Engineer: The target is a tail assembly chaperone from an unclassified Rhodanobacter: MAGAGFHHHADIEARMLTTDTTSDTFTRTVKVRFATESGGFREGDFKASFRRITKERLDEFLDDEAGYTQSEVLDEVLTGVSGIGQKGEDGKIEELPPADQLKWVRNSIECCNAAFRDFFEAMRQDNGAEKTSKKRR

The starting nanobody, numbered sequentially along its chain: QVQLVESGGGLVQAGGSLRLSCAASGSHFDKSIAGWYRQAPGKQRELVAAITSDGSTTYADSVKGRFTLSRDNAKNTVYLQMNSLKPEDTAVYYCNVRRLFEYWGQGTQVTVSS

Computed backbone of the complex, before any changes:
């Protein structure tokens, strides 16, 4: 038993970072807006599962000379999606099979752009500093 | 990193024409999706037209047959030819280019008088 007056080894080790401190994947809730025919917008969200990549790999993606596209990055890092459904015959929302959810998101310009933004923010840990679009009117 | 320079906006009478241009800085423009959005007062920004890297185009229903989008990859430029303009086309038009990140122009005003 640990005696009084000792440093608590379990407390020290619980705060120490180890090489397996982070998982190979992480999840973000991605918010998306879609323009409507009436001139308003429809908001929604979905959960995106991302593969964690190294800083070296992120730097490779960001190298302008390499010419990576958003689609190529998402092919590597977007591993799954949940929270996408459709109305069943009874009018209730039924969540799509996982593969169909991912396919739907990957075919949506709005969803891909939002997922890419959230992935990049998470990897850079830029907690809401806005560096995206130009000034709006 | 990428700068977009828009030109060609202005005031025109209904039935008239304007040609918008957007020149992009940077490399790999040929891999990008490029296009135009517009925003009228009190409304959300909406897609007008987009052209993919392989030249495929998409148009809003309200502009089909009147607007033509094209790109010149040698000049890093996307063009929007706007014909048969209507007062409801009045808006600020924004150039949009996306390869990895999405970039927007500052916007150019198009005003169509009746």
């Amino acid at each position: 038993m640990a005696g009084a007056g000792f440093h608590h080894h379990a407390d020290i080790e619980a705060r120490m970072l180890t090489t397996d401190t982070t998982s190979d994947t992480f999840t973000r809730t991605v918010k998306v807006r879609f323009a409507t025919e009436s001139g308003g917008f429809r908001e929604g969200d979905f959960k995106a599962s991302f593969r964690r990549i190294t800083k070296e790999r992120l730097d490779e993606f960001l190298d302008d000379e390499a010419g990576y596209t958003q689609s190529e990055v998402l092919d590597e890092v977007l591993t799954g999606v949940s929270g996408i459904g459709q109305k069943g015959e009874d009018g209730k929302i039924e969540e799509l099979p996982p593969a169909d959810q991912l396919k739907w998101v990957r075919n949506s310009i709005e969803c891909c752009n939002a997922a890419f933004r959230d992935f990049f923010e998470a990897m850079r840990q830029d907690n809401g500093a806005e560096k995206t679009s130009k000034k709006r009117r | 990193q990428v700068q977009l320079v828009e030109s060609g906006g202005g005031l025109v009478q209904a039935g008239g024409s304007l040609r918008l241009s957007c020149a992009a800085s940077g490399s790999h423009f040929d891999k990008s999706i490029a296009g135009w959005y517009r925003q009228a007062p009190g409304k959300q920004r909406e897609l007008v037209a987009a052209i993919t890297s392989d030249g495929s185009t998409t148009y809003a229903d309200s502009v089909k047959g009147r607007f033509t989008l094209s790109r010149d990859n040698a000049k890093n430029t996307v063009y929007l030819q706007m014909n048969s303009l209507k007062p409801e086309d009045t808006a600020v038009y924004y150039c949009n280019v996306r390869r990895l990140f999405e970039y927007w122009g500052q916007g150019t005003q198009v005003t169509v008088s009746s």

Analyst: All structures and binding effects here are computed predictions, not experimental measurements.

Engineer: The first step changes the binder with S27T in CDR1 and R98I in CDR3. Can I order it without worrying about losing binding?

Analyst: Yes, binding is predicted to improve, so both changes carry forward. R98 only grazes the target's Q70, I109 and N113, whereas I98 settles against Q70, perhaps because a compact hydrophobic side chain fits better there. Binder R99 also gains a hydrogen bond to the target's G67 backbone. T27 makes no steady contact, where serine brushed target D64.

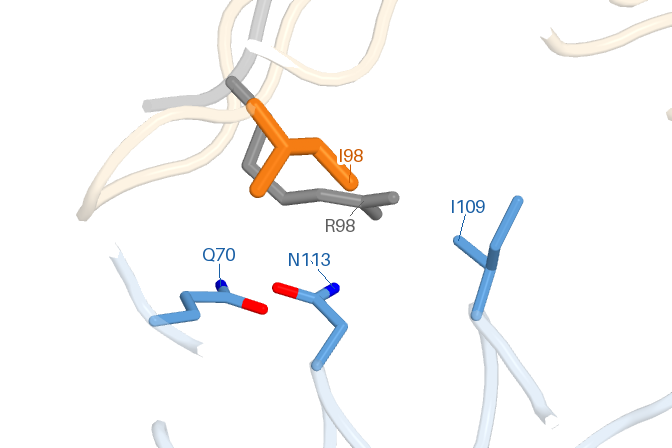
R98I near target Q70, I109 and N113, with the old side chain gray, the new one orange and target residues blue. In every panel, a dashed line is a polar contact in that particular model; the text goes by what most predictions agree on, which may be fewer bonds.

Engineer: How should K31R in CDR1 with T58I in CDR2 rank against the best design so far?

Analyst: Above it in predicted binding, and both are kept. R31 retains lysine's contact with target T69 and hydrogen bond to the G67 backbone, and adds a salt bridge to E72. Arginine's longer reach plausibly helps, though the changes aren't separated. I58 just brushes target I109, where threonine had no steady partner.

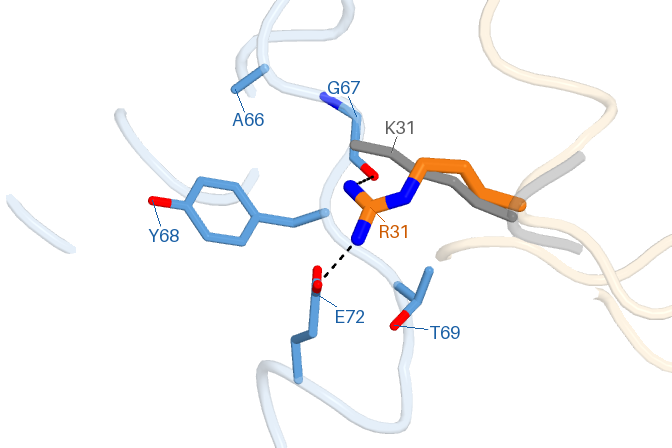
K31R with target G67, T69 and E72.

Engineer: I only have budget for variants that improve binding. Does I98V with E102L, both in CDR3, qualify?

Analyst: It doesn't; predicted binding goes down, so we keep the step two design. V98 still meets target Q70, but L102 rests against N113 without glutamate's hydrogen bond. The pose shifts, and binder R99 loses its bond to target G67. Either the missing polar group or the smaller valine could be responsible.

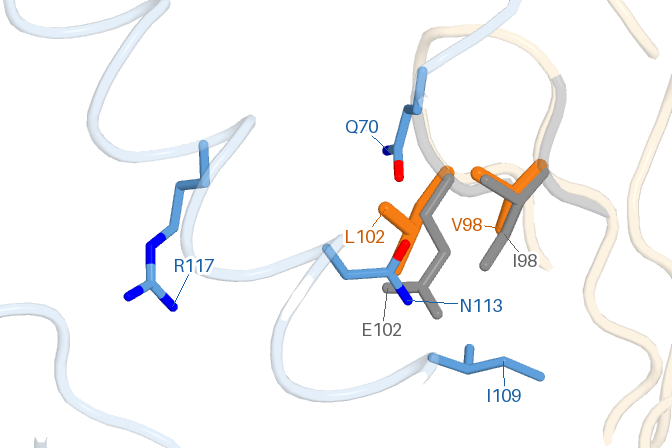
E102L and I98V with target Q70, I109, N113 and R117.

Engineer: Does R31Y with R99D, in CDR3, undermine what the best design so far does well?

Analyst: Yes, predicted binding falls sharply, and the variant can't be placed reliably. It removes the arginines that pair with target E72 and D64. Tyrosine can't form a salt bridge, and aspartate would bring a negative charge toward D64, which likely suits this acidic patch poorly.

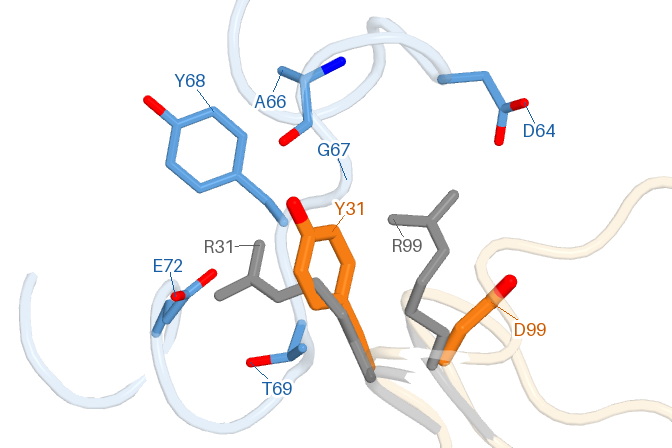
R31Y and R99D laid onto the earlier pose, with target D64, G67, T69 and E72.

Engineer: Can I order I98W with L100I, both in CDR3, without risking binding?

Analyst: No, binding is expected to drop steeply. W98 reaches beyond target Q70 to N113, F116 and R117. I100 keeps leucine's contacts with L62 and F116 and adds F120, but the backbone hydrogen bond to Q70 disappears. The pose shifts, and binder H28 loses its bond to the target's E65 backbone. The new shapes may add contact at the cost of alignment.

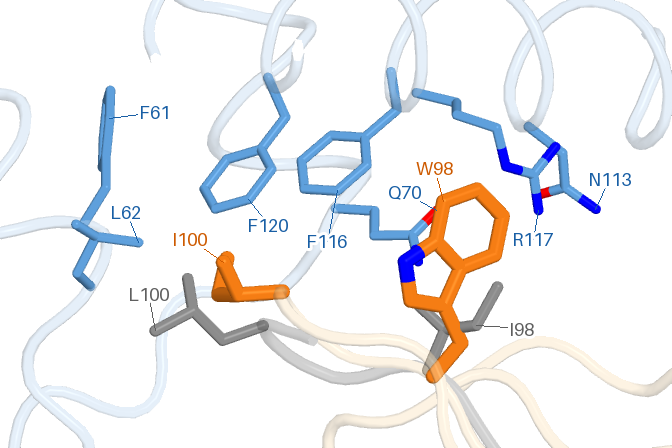
L100I and I98W with target L62, Q70, F116 and R117, the old binder laid onto the new pose.

Engineer: Where does L100E with E102L rank against the best design so far?

Analyst: Far below it in predicted binding, with no dependable placement. Glutamate would put a charge where leucine lies against the target's hydrophobic L62 and F116, which is usually costly. L102 also gives up the side chain that hydrogen-bonds to target N113.

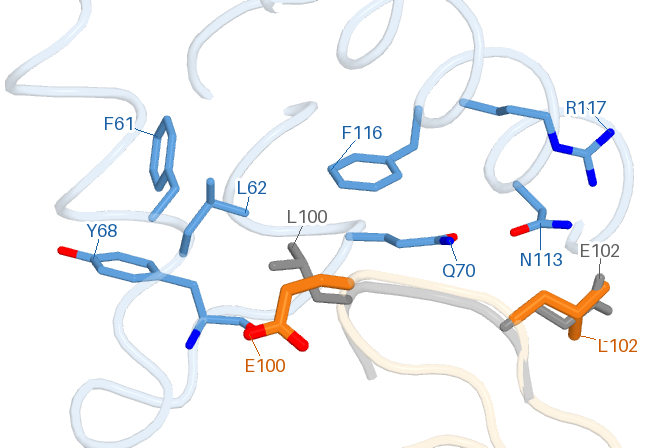
L100E and E102L laid onto the earlier pose, with target L62, N113 and F116.

Engineer: Does R99N with L100I earn a place in my budget?

Analyst: It doesn't; predicted binding goes far down, and the pose is uncertain. Binder R99 normally pairs with target D64, lies along G67 and T69, and hydrogen-bonds to the G67 and Y68 backbone. Short, neutral asparagine probably can't do all that, and isoleucine branches close to the backbone that bonds to target Q70.

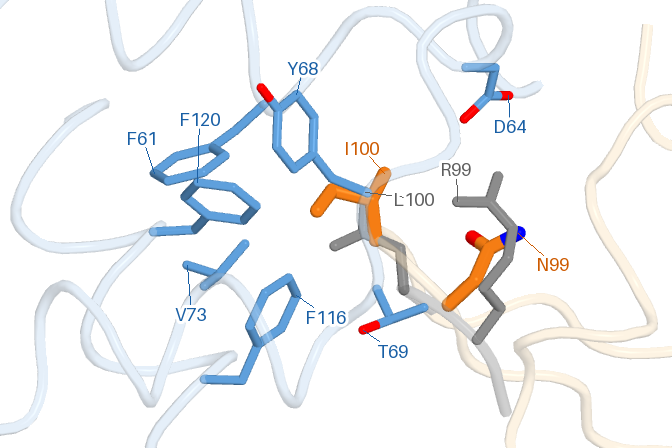
L100I and R99N with target F61, D64, Y68 and F116.

Engineer: Does H28K in CDR1 with L100M undermine the best design so far?

Analyst: Yes, the predicted loss is large. M100 keeps leucine's contacts and the backbone bond to target Q70, while also reaching F61, Y68, T69 and V73. K28 still touches target E65 and G67 but loses histidine's hydrogen bonds to the D64 and E65 backbone. Binder R99 loses its G67 bond too. Those bonds may outweigh the extra contact, so methionine itself can't be judged.

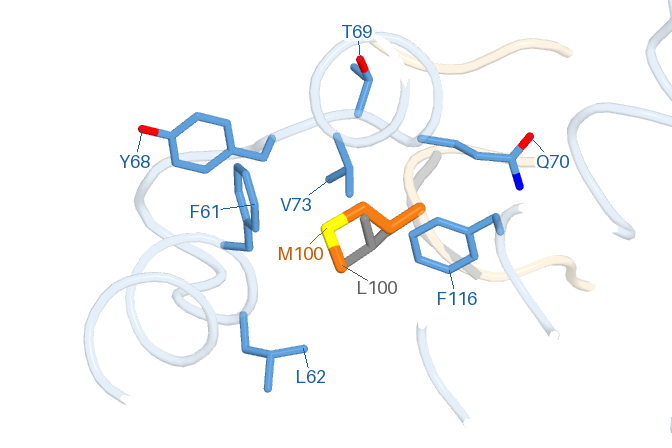
L100M with target F61, L62, Y68, V73 and F116.

Engineer: Is R99F with L100V safe to order?

Analyst: No, binding likely drops a long way, and no convincing pose emerges. Phenylalanine has neither the charge for target D64 nor side-chain donors for the nearby backbone. Valine, shorter than leucine, may also cover target L62 and F116 less well.

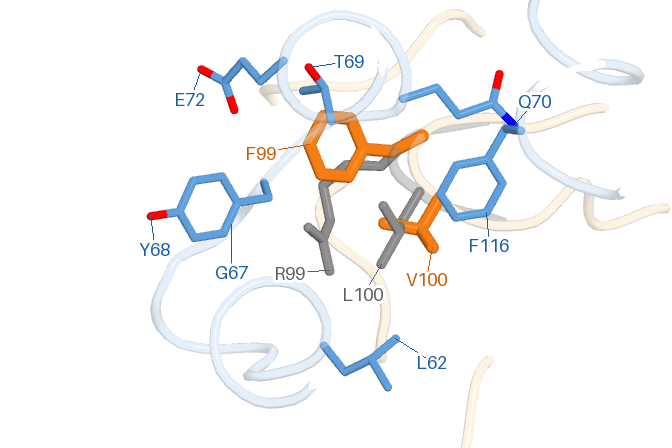
R99F and L100V laid onto the earlier pose, with target L62, Y68, Q70 and F116.

Engineer: How should I rank I58T with R99K?

Analyst: Far below the best design so far in predicted binding. K99 keeps the contact with target T69 and the backbone bond to Q70, but loses the D64 salt bridge and the bonds to G67 and Y68. Binder H28 loses its bonds to target D64 and E65 as well. T58 gives up only a glancing touch on target I109, so I infer that positive charge alone can't replace arginine's broad, hydrogen-bonding tip.

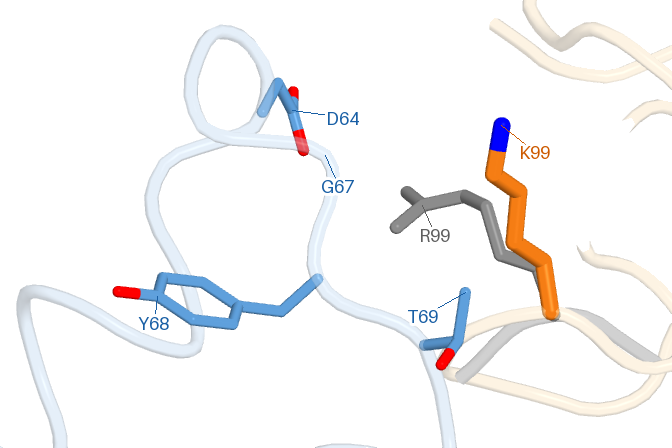
R99K with target D64, G67, Y68 and T69.

Engineer: Does R99N with F101N, also in CDR3, qualify as an improvement?

Analyst: It doesn't; predicted binding is much weaker and the placement unresolved. Binder F101 sits against target L62, F116 and F120, a hydrophobic cluster that small, polar asparagine should cover poorly. The arginine's bonds are given up too, so the blame can't be divided.

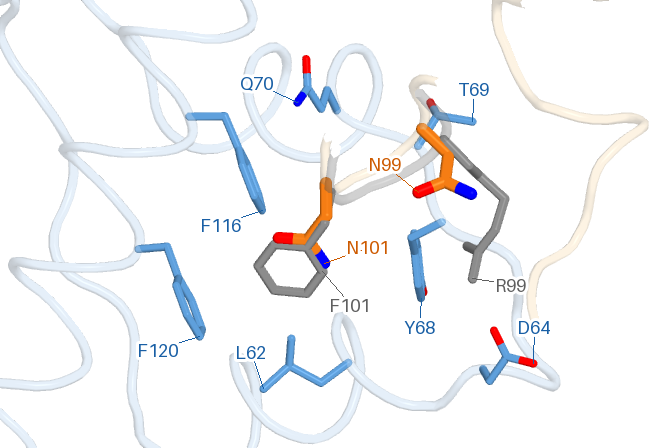
R99N and F101N laid onto the earlier pose, with target L62, D64, F116 and F120.

Engineer: Does R99S with F101Y undermine the existing interface?

Analyst: Yes, severely in the predictions, which give no trustworthy pose. Serine is probably too short to replace arginine along target D64 to T69. Tyrosine keeps the ring but adds a hydroxyl near target L62, F116 and F120; whether that alone is tolerated remains open.

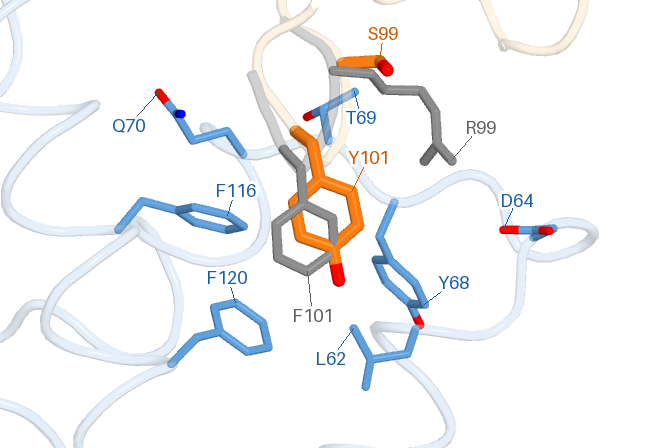
R99S and F101Y laid near target L62, D64, F116 and F120.

Engineer: Can I order T27S with I98R and keep binding?

Analyst: No, predicted binding drops. This reverses step one. S27 gains a hydrogen bond to target D64, but R98 trades isoleucine's snug fit against Q70 for fleeting contacts. Binder I33 loses target I109, and binder R99 its G67 bond. That supports the first step's pair, without isolating either change.

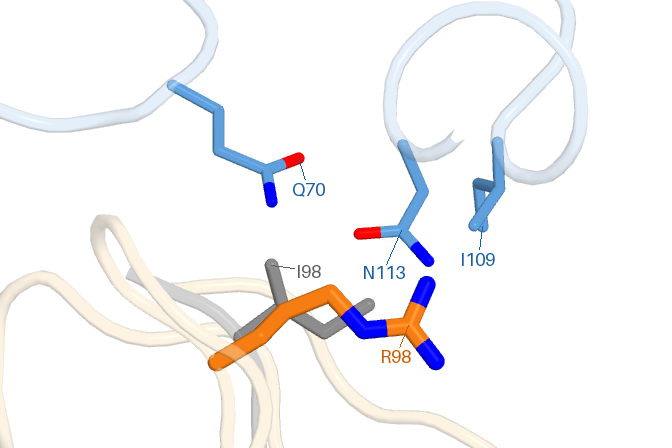
I98R with target Q70, I109 and N113.

Engineer: Where would T27A with I98D rank?

Analyst: Far below the best design so far in predicted binding, with no reliable pose. Binder T27 only brushes target D64, so the likelier cause is short, charged aspartate replacing the hydrophobic side chain against target Q70.

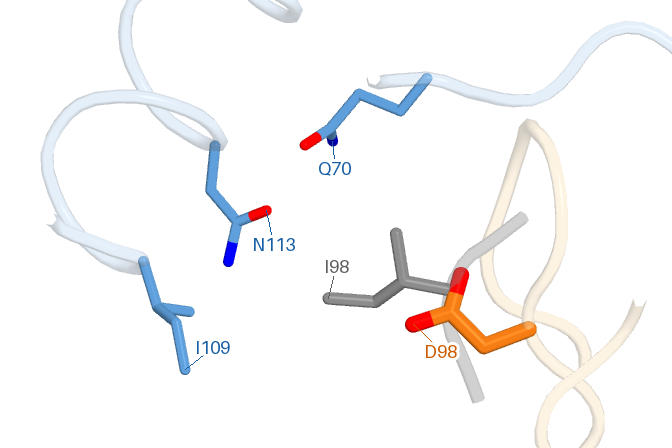
I98D with target Q70, I109 and N113.

Engineer: Is R99T with F101D worth my budget?

Analyst: No, predicted binding falls heavily, and the binder's position is unclear. Threonine lacks arginine's reach and charge for target D64, while aspartate would face the nonpolar L62, F116 and F120. Both the polar and the hydrophobic contacts probably suffer.

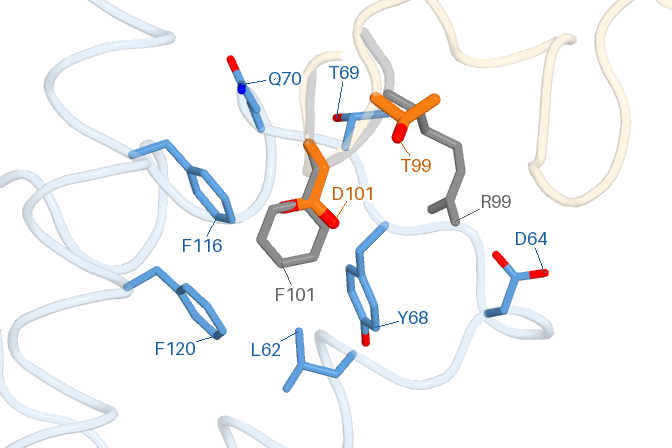
R99T and F101D laid onto the earlier pose, with target L62, D64, F116 and F120.

Engineer: Does I98L with R99Y undermine the best design so far?

Analyst: Yes, predicted binding is far weaker, without a settled pose. Leucine preserves the hydrophobic character beside target Q70, though with a different shape. Tyrosine can't reproduce arginine's salt bridge to target D64, which seems the likelier problem.

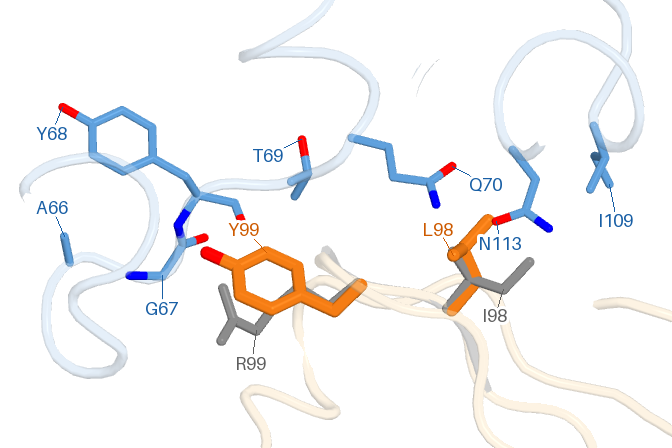
R99Y and I98L laid onto the earlier pose, with target G67, Y68, T69 and Q70.

Engineer: Which design is best overall?

Analyst: The step two design, carrying S27T, K31R, T58I and R98I. Its predicted binding is far better than the start's, and its interface is modelled with confidence.

Its sequence is: QVQLVESGGGLVQAGGSLRLSCAASGTHFDRSIAGWYRQAPGKQRELVAAITSDGSTIYADSVKGRFTLSRDNAKNTVYLQMNSLKPEDTAVYYCNVIRLFEYWGQGTQVTVSS

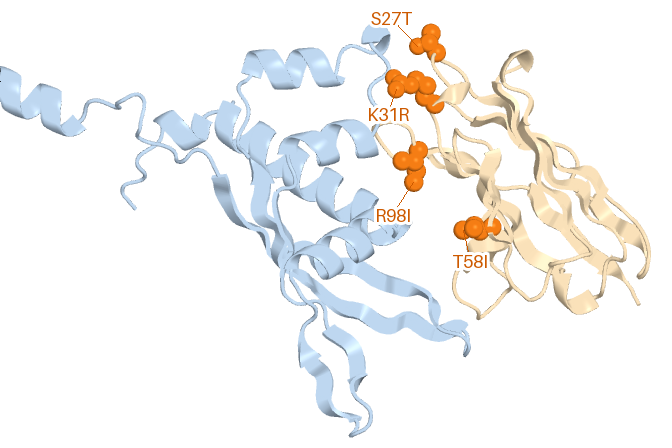
The final complex, with the target pale blue, the binder pale orange and side chains that differ from the start as orange spheres.

Engineer: What does this target want from a binder?

Analyst: The predictions favor hydrogen bonds and salt bridges along the target's D64 to E72 stretch, beside hydrophobic cover for L62, F116 and F120. On the binder, that means arginine at 99 for D64 and the loop backbone, arginine at 31 for E72, and histidine at 28 for the D64 and E65 backbone. Binder L100 and F101 cover the hydrophobic cluster, with the L100 backbone bonded to target Q70. Binder I98 fits against Q70, and E102 hydrogen-bonds to target N113. At the edges, binder I33 meets target I109, and framework Q44 lies against target G39 to F41.

The predictions argue against replacing binder R99, even with lysine, against acidic residues at 98 to 101, and against trading hydrogen bonds for broader contact. Since every step paired two changes, these preferences for single positions remain inferences.